# Side-chain changes in a minibinder against a DUF7668 domain

The target came from a DUF7668 domain-containing protein of Gammaproteobacteria: MTVPIVKDEETQQPIPTIWRDTIVKIVDAIRFNNIDDFNAIPYVKGVSEKDAEGFQENIEDYGCRLTNLPDATWQSSTCQWMREYWDALIDLYTVEEGESDLALYLRVHEKGQKFEFEVMSIHVG

The starting design was a minibinder of 79 residues: MRLFFFIVKVDDGLKVEPLPPHLIGGKWYELRINVPPEKADEFLRVLKEIRRRMREEGLRDFPLEEIEKFGVELREVER

Predicted complex (target, then binder):
């Protein structure tokens, strides 16, 4: 099923289907702590070494290891139009727990006919 | 409506990071989190159960009243 992009500030929506491949790549790059792979992902704003260290510290403080992002995340992950961009919260999965309280917070910007992704944080979401 | 919590469990409580405002009913709100260290474990267990209910039982709106006792509130802010 194809999930559309929706500009409605009053509701939270499922993650649009066309964003999902890029989000999977983001999670894989963070999972393997590979800043070069992260910064090579098309349409994803690059991060500094300090930002990448921050993501890893938060995952490490949670006490678990991320898995690849499974299709199950699309049943619970949400986004919301914030008047100029979307905030997206992606539920993360771990080796130890399966479903976890960790989430990836993204901002998604519309740039003409394309979307640019900005990783904001990883926290309990 | 789902709420965002920028928190991490640490040795002696919770590490709380600055949250971006939430947009609710055309207004901006800041989620304020002041959980005492001794209640951190209980708070996280309550949050986990709330998230399970939202995923599995069709609970659509985050029941903020269930965590207000831990020192959590929404406060309207200007944007």
């Amino acid at each position: 099923m194809t999930v559309p992009i929706v500009k409605d500030e009053e509701t939270q929506q499922p993650i649009p289907t066309i964003w999902r491949d890029t989000i999977v790549k983001i999670v894989d790059a963070i999972r393997f702590n590979n800043i070069d792979d992260f910064n090579a992902i098309p349409y994803v704003k690059g991060v500094s070494e300090k930002d990448a260290e921050g993501f890893q510290e938060n995952i490490e403080d949670y006490g678990c290891r991320l898995t690849n992002l499974p299709d199950a995340t699309w049943q619970s992950s949400t986004c919301q139009w914030m008047r100029e961009y979307w905030d997206a919260l992606i539920d993360l999965y771990t080796v130890e727990e399966g479903e976890s309280d960790l989430a990836l917070y993204l901002r998604v910007h519309e740039k003409g006919q394309k979307f640019e992704f900005e990783v904001m944080s990883i926290h309990v979401g | 409506m789902r709420l965002f919590f920028f928190i991490v469990k640490v040795d002696d409580g919770l590490k709380v990071e600055p949250l971006p405002p939430h947009l609710i009913g055309g207004k901006w709100y800041e989620l304020r989190i002041n959980v005492p260290p001794e209640k951190a474990d209980e708070f996280l267990r309550v949050l986990k159960e709330i998230r399970r209910r939202m995923r599995e039982e069709g609970l659509r709106d985050f029941p903020l009243e269930e965590i207000e006792k831990f020192g959590v509130e929404l406060r309207e802010v200007e944007r």

The site lay across target strands bearing Gln80, Asp87, Leu89, Asp91, Tyr105, His123 and Val124. Adjacent target loops supplied acidic groups at Glu9, Glu10, Glu99 and Asp101. All structures and binding outcomes described here were computed, and none was measured in an assay. Each candidate was made from the best design so far and compared with it.

## R2L, E17K and R55M

In the starting binder, Arg2 formed a salt bridge with target Asp91, Glu17 lay against target His123, and Arg55 paired with target Glu99. The binder bearing R2L, E17K and R55M was predicted to bind far worse than the start. No reliable bound arrangement emerged. Removing cations that faced target acids was a plausible cause, although no single change could be blamed.

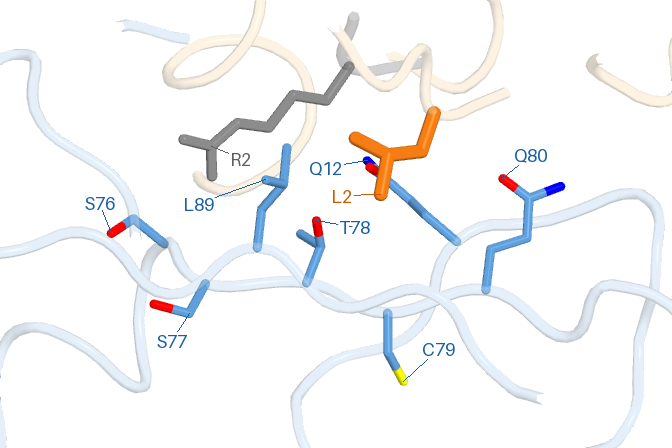
Binder change R2L is shown near target Gln12, Ser76 and Leu89, with the old side chain gray, the new one orange and target residues blue. Each close-up shows one of several predicted models, with close polar atoms joined by dashes; the text goes by what most predictions agree on, which may be fewer bonds.

## F4A and G26D

Binder Phe4 rested on target Leu89, and the backbone of binder Gly26 hydrogen-bonded to target Arg83. The predicted outcome for F4A with G26D was a large loss. The candidate could not be placed with confidence. Alanine may have left a hydrophobic gap, or aspartate may have strained a loop suited to glycine.

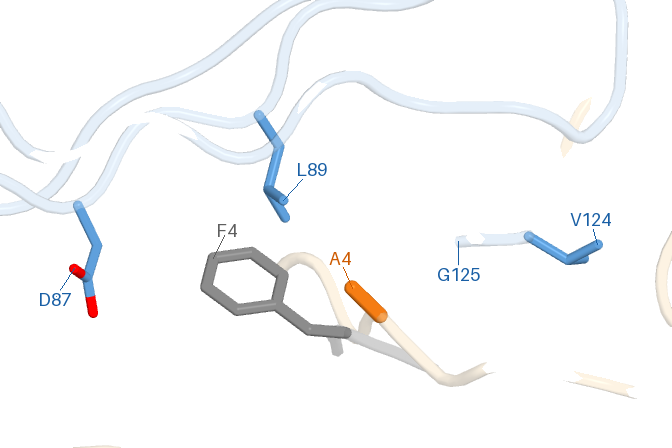
Binder change F4A is shown with target Asp87, Leu89 and Val124.

## P20S

Pro20, in a binder loop, lay against target Tyr105. With P20S, modelled binding appeared enhanced, and the change was carried forward. The binder shifted, with Ser20 touching target Met82 and hydrogen-bonding to Tyr85 and Asp87, while binder Phe4 reached target Gln12 and Ala88. A small residue free of proline's backbone constraint may have let the loop settle more favorably.

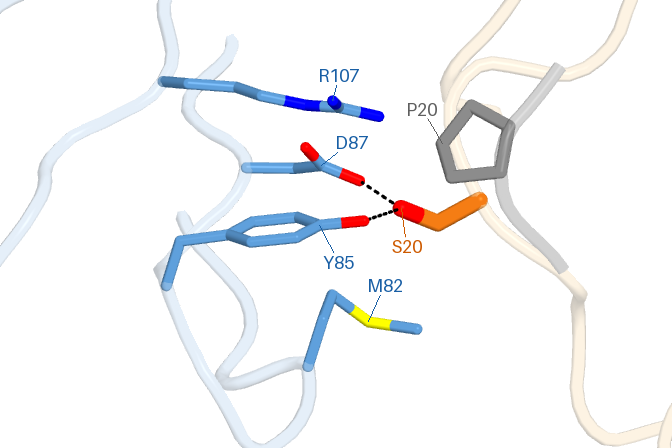
P20S is shown near target Met82, Tyr85 and Asp87, with the old binder superimposed on the new pose.

## L23K

Binder Leu23, on the third strand, now touched target Glu10. When L23K was applied, binding was expected to weaken greatly, and leucine was retained. The lysine kept that contact and added a salt bridge to the same glutamate, so the contacts did not explain the loss.

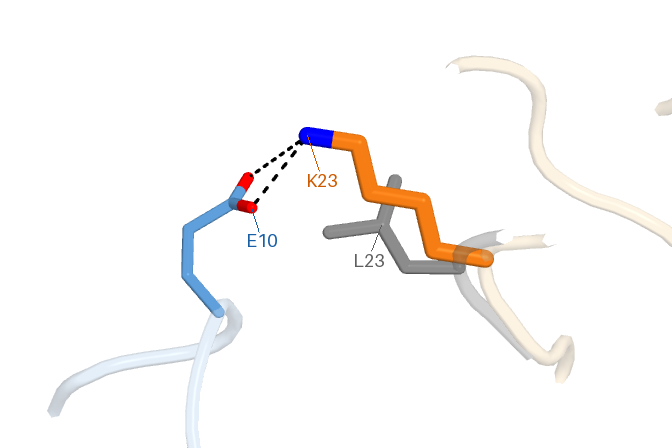
Binder change L23K is shown beside target Glu10.

## F5I, F6Q and K48R

On the binder's first strand, Phe5 touched target His123 and bonded to it through the backbone, while Phe6 met target Met120 and Ser121. Binder Lys48, in the first helix, contacted target Asp101 and Val124. With F5I, F6Q and K48R, predicted affinity rose, and all three were kept.

Binder Ile5 only grazed the target, Gln6 lay against target His123, and Arg48 formed a salt bridge with target Asp101. Binder Ile7 regained its backbone hydrogen bond to target Val124. Better strand pairing or the new charge pair could have accounted for the gain.

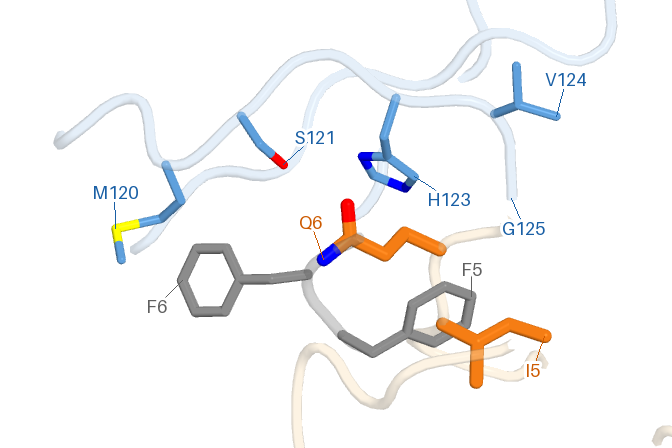
Binder changes F5I and F6Q are shown with target Ser121, His123 and Val124.

## S20Y

Binder Ser20 hydrogen-bonded to target Asp87. In the model, the S20Y variant seemed to bind far less strongly than the best design so far. Tyrosine gave up that bond to lie against target Gln80 and Met82, and binder Phe4 lost touch with target Tyr105. The ring was probably too bulky to fit without disturbing neighboring contacts.

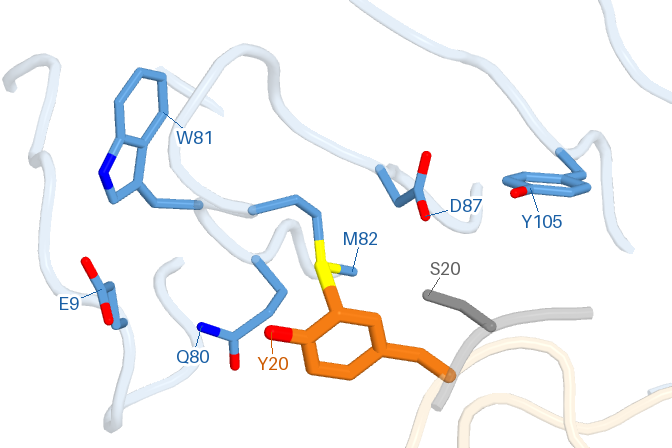
Binder change S20Y is shown among target Gln80, Met82, Asp87 and Tyr105.

## L31V

Leu31, on the binder's fourth strand, made no lasting contact with the target. The binder bearing L31V was predicted to bind about as well as the best design so far and was not adopted. Valine also stayed clear of the target, which probably explained why the change mattered little.

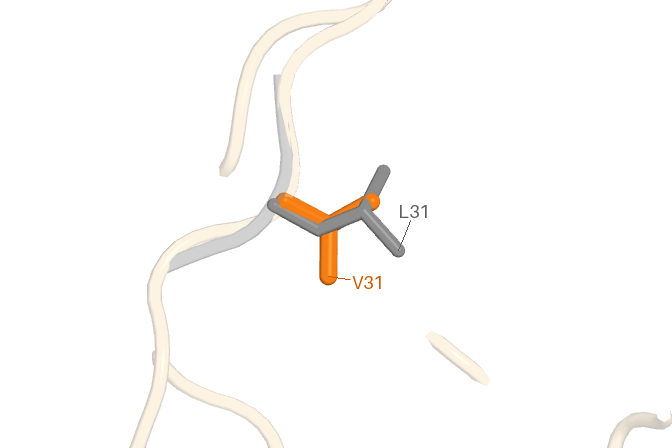
Binder change L31V is shown, with no target residue near enough to draw.

## L23K in the updated design

Binder Leu23 still touched target Glu10 when L23K recurred, now in the design carrying F5I, F6Q and K48R. The computed outcome was neither gain nor loss, and leucine stayed. Lysine formed salt bridges with target Glu9 and Glu10. Such pairs may barely repay the cost of shedding water, but why the same change had fared so much worse earlier remained unclear.

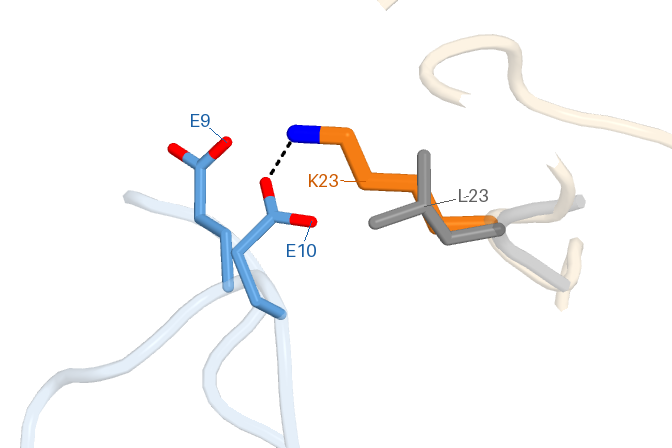
Binder change L23K is shown with target Glu9 and Glu10.

## Q6N, R51T and R55Y

Binder Gln6 touched target His123. On the binder helix, Arg51 paired with target Asp101 and bonded to the backbone of target Gly125, while Arg55 paired with target Glu99. With Q6N, R51T and R55Y present, modelled binding appeared greatly diminished.

Asn6 preserved the contact with target His123, but Thr51 had no steady partner and Tyr55 lay against target Gln75. Losing the salt bridges to the target's acidic loop was the likeliest explanation.

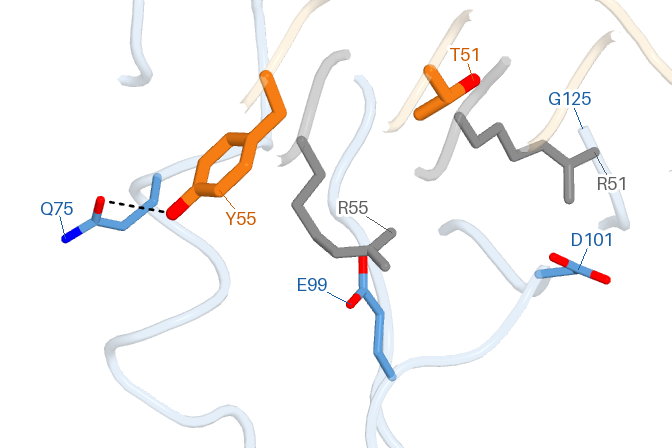
Binder changes R55Y and R51T are shown with target Gln75, Glu99, Asp101 and Gly125.

## H22N and R51K

Binder His22, on the third strand, had no stable target partner, whereas Arg51 engaged target Asp101 and Gly125. When H22N and R51K were applied, binding was expected to strengthen, and both were carried forward.

Binder Asn22 remained unengaged, and Lys51 preserved both the salt bridge and the hydrogen bond. Elsewhere, binder Phe4 and Trp28 gained contact with target Gln80. The more compact cation may have eased the fit, though its effect was not separated from that of H22N.

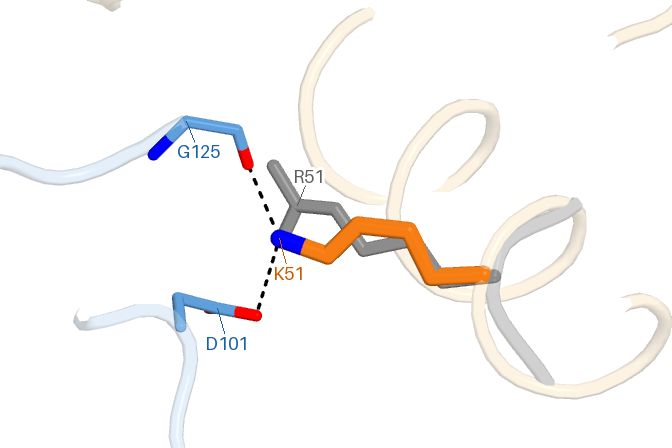
Binder change R51K is shown with target Asp101 and Gly125.

## R2E, S20R and R55P

Binder Arg2 paired with target Asp91, Ser20 bonded to target Asp87, and Arg55 now bridged target Asp91 and Glu99. With R2E, S20R and R55P, predicted affinity fell sharply, and no convincing complex was obtained. Each change carried a plausible cost: glutamate faced a like charge, arginine brought bulk to a small residue's place, and proline removed a cation while threatening the helix.

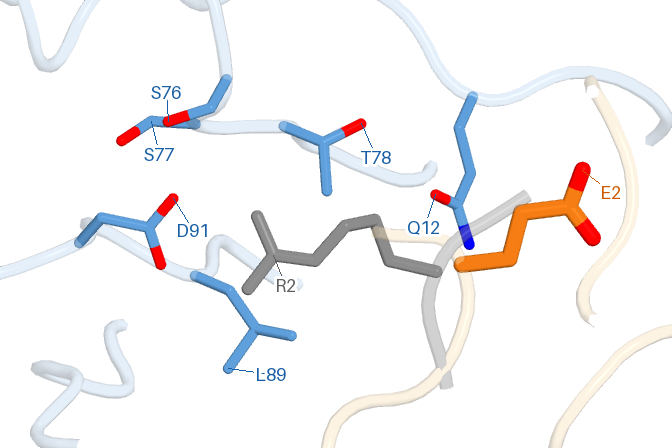
R2E is shown near target Gln12, Thr78 and Asp91, with the variant overlaid on the earlier design's pose.

## I7M, K51L and R55M

Binder Ile7 paired backbone to backbone with target Val124, while binder Lys51 and Arg55 held the target's Asp91, Glu99 and Asp101 between them. The variant with I7M, K51L and R55M seemed, by computation, to bind far less strongly than the best design so far. Its position on the target was uncertain. Hydrophobic side chains cannot form salt bridges, which probably mattered, but I7M may also have contributed.

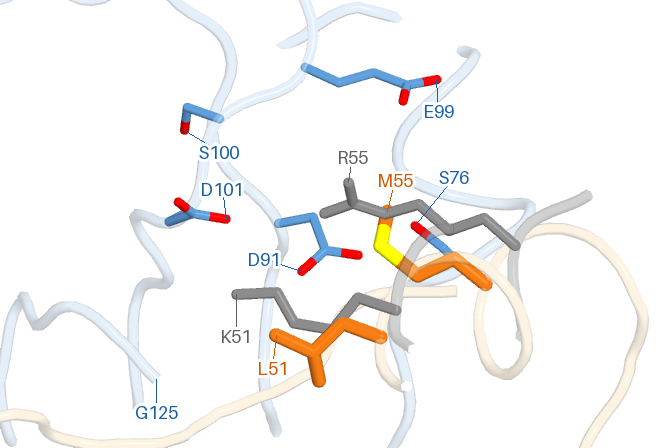
R55M and K51L are shown near target Asp91, Glu99 and Asp101, with the variant overlaid on the earlier design's pose.

## F4N

Binder Phe4 had come to sit among target Gln80, Asp87, Ala88, Leu89 and Tyr105. The binder bearing F4N was predicted to hold the target far worse than the best design so far. Asparagine hydrogen-bonded to target Asp87 and Tyr105, but no longer covered Gln80, Ala88 or Leu89, and the binder shifted. This single change suggested that polar bonds could not replace the ring's broad packing.

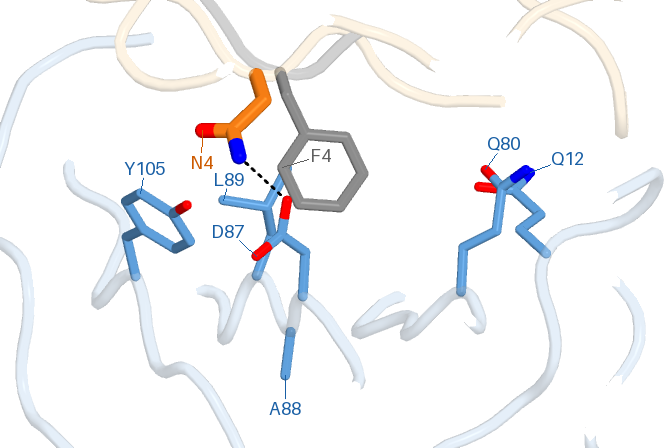
Binder change F4N is shown among target Gln80, Asp87, Leu89 and Tyr105.

## I5S, Q6T and L19T

In the binder, Ile5 only brushed the target, Gln6 touched target His123, and Leu19 lay against target Tyr105 and His123. The predicted outcome for I5S, Q6T and L19T was a loss.

Ser5, Thr6 and Thr19 made hydrogen bonds to target His123, Val124 and Tyr105, respectively. However, Thr19 did not reach target His123, binder Phe4 lost some packing, and binder Arg48 lost its salt bridge. The added bonds apparently did not compensate.

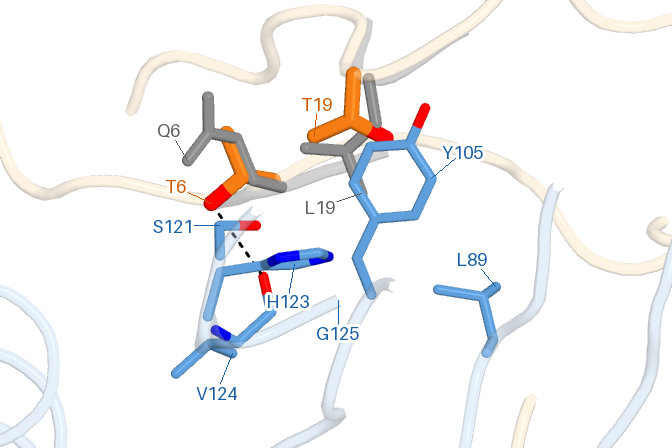
Binder changes L19T and Q6T are shown with target Tyr105, His123 and Val124.

## F4Y, I5F and L23K

Binder Phe4 occupied the patch around target Leu89, Ile5 skimmed target His123 to Gly125, and Leu23 touched target Glu10. In the presence of F4Y, I5F and L23K, modelled binding appeared much diminished.

Tyr4 bonded to the backbone of target Asp87 but left Ala88, Phe5 engaged target His123 and Gly125, and Lys23 paired with target Glu10. Binder Trp28 parted from target Gln80. These modest rearrangements did not clearly explain so large a loss.

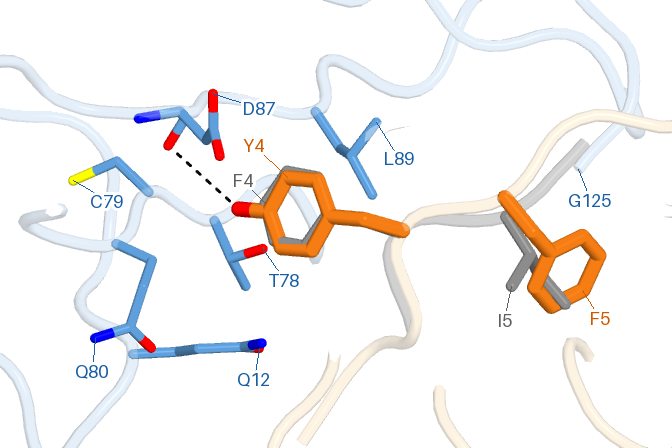
Binder changes F4Y and I5F are shown with target Gln80, Asp87, Leu89 and Gly125.

## Q6H and K51H

Binder Gln6 rested on target His123, and Lys51 engaged target Asp101 and Gly125. With Q6H and K51H applied, binding was expected to weaken greatly. The binder moved, its His6 meeting target Tyr105 and His123 while its Leu19 lost both. His51 kept the bond to target Gly125 but not the salt bridge. Histidine is mostly uncharged at neutral pH, so lost charge, displaced leucine or both may have been responsible.

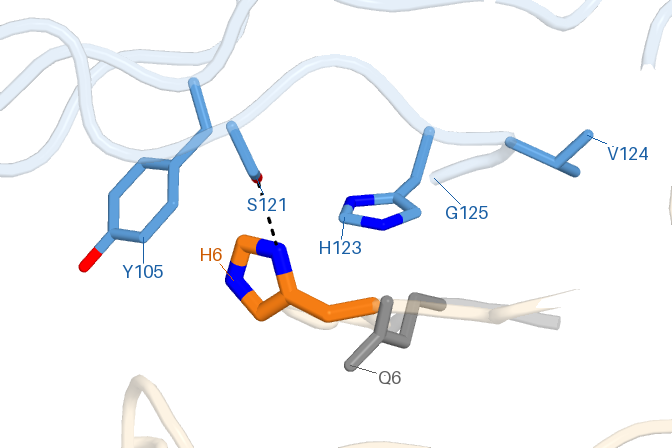
Binder change Q6H is shown with target Tyr105, Ser121 and His123.

## Q6M and S20A

Binder Gln6 contacted target His123, and Ser20 bonded to target Asp87. With Q6M and S20A, predicted affinity stayed about where it was, and neither was adopted. Methionine preserved the histidine contact, while alanine only grazed target Asp87 and Tyr105. Unless the changes offset each other, small size probably mattered more at binder position 20 than the hydroxyl did.

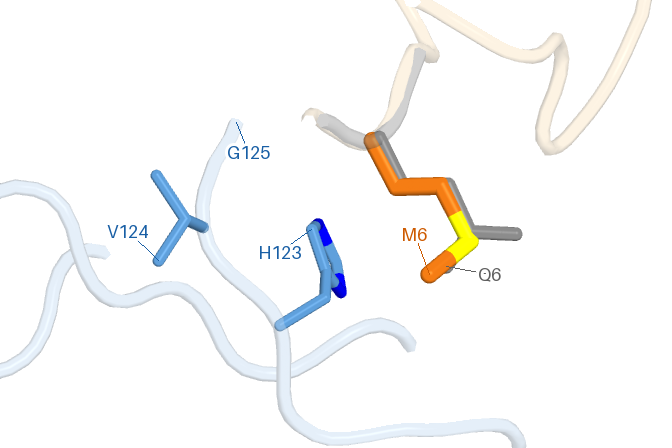
Binder change Q6M is shown with target His123, Val124 and Gly125.

## The resulting design and the target's preferences

The best design overall carried F5I, F6Q, P20S, H22N, K48R and R51K, and was predicted to bind far better than the start, with a confidently modelled interface. Its sequence was: MRLFIQIVKVDDGLKVEPLSPNLIGGKWYELRINVPPEKADEFLRVLREIKRRMREEGLRDFPLEEIEKFGVELREVER

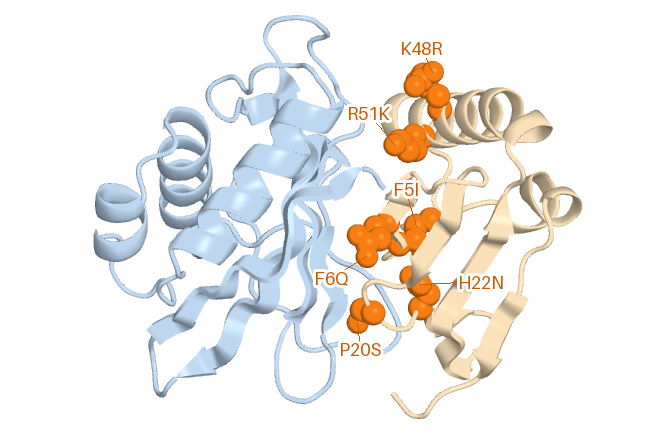
The final complex is shown with the target pale blue, the binder pale orange and side chains differing from the start as orange spheres.

The predictions favored positive side chains facing the target's acidic cluster: binder Arg2 at target Asp91, Arg55 at target Asp91 and Glu99, and Arg48 and Lys51 at target Asp101. Every candidate that removed the cation at position 2, 51 or 55 fared far worse, although always alongside other changes.

Against the target's strands, the predictions favored phenylalanine at binder position 4 and a small residue at position 20, serine or apparently alanine. Binder Ile7 paired with target Val124, Leu19 covered target Tyr105 and His123, and Trp28 lay on target Gln80 and Met82. At binder position 6, a flexible glutamine or methionine sufficed against target His123.

The predictions argued against shrinking binder Phe4, putting bulk at position 20, or stripping cations from the helix. They also gave no reason to place lysine at position 23, despite the nearby target acids, or to trade established hydrophobic packing for extra hydrogen bonds.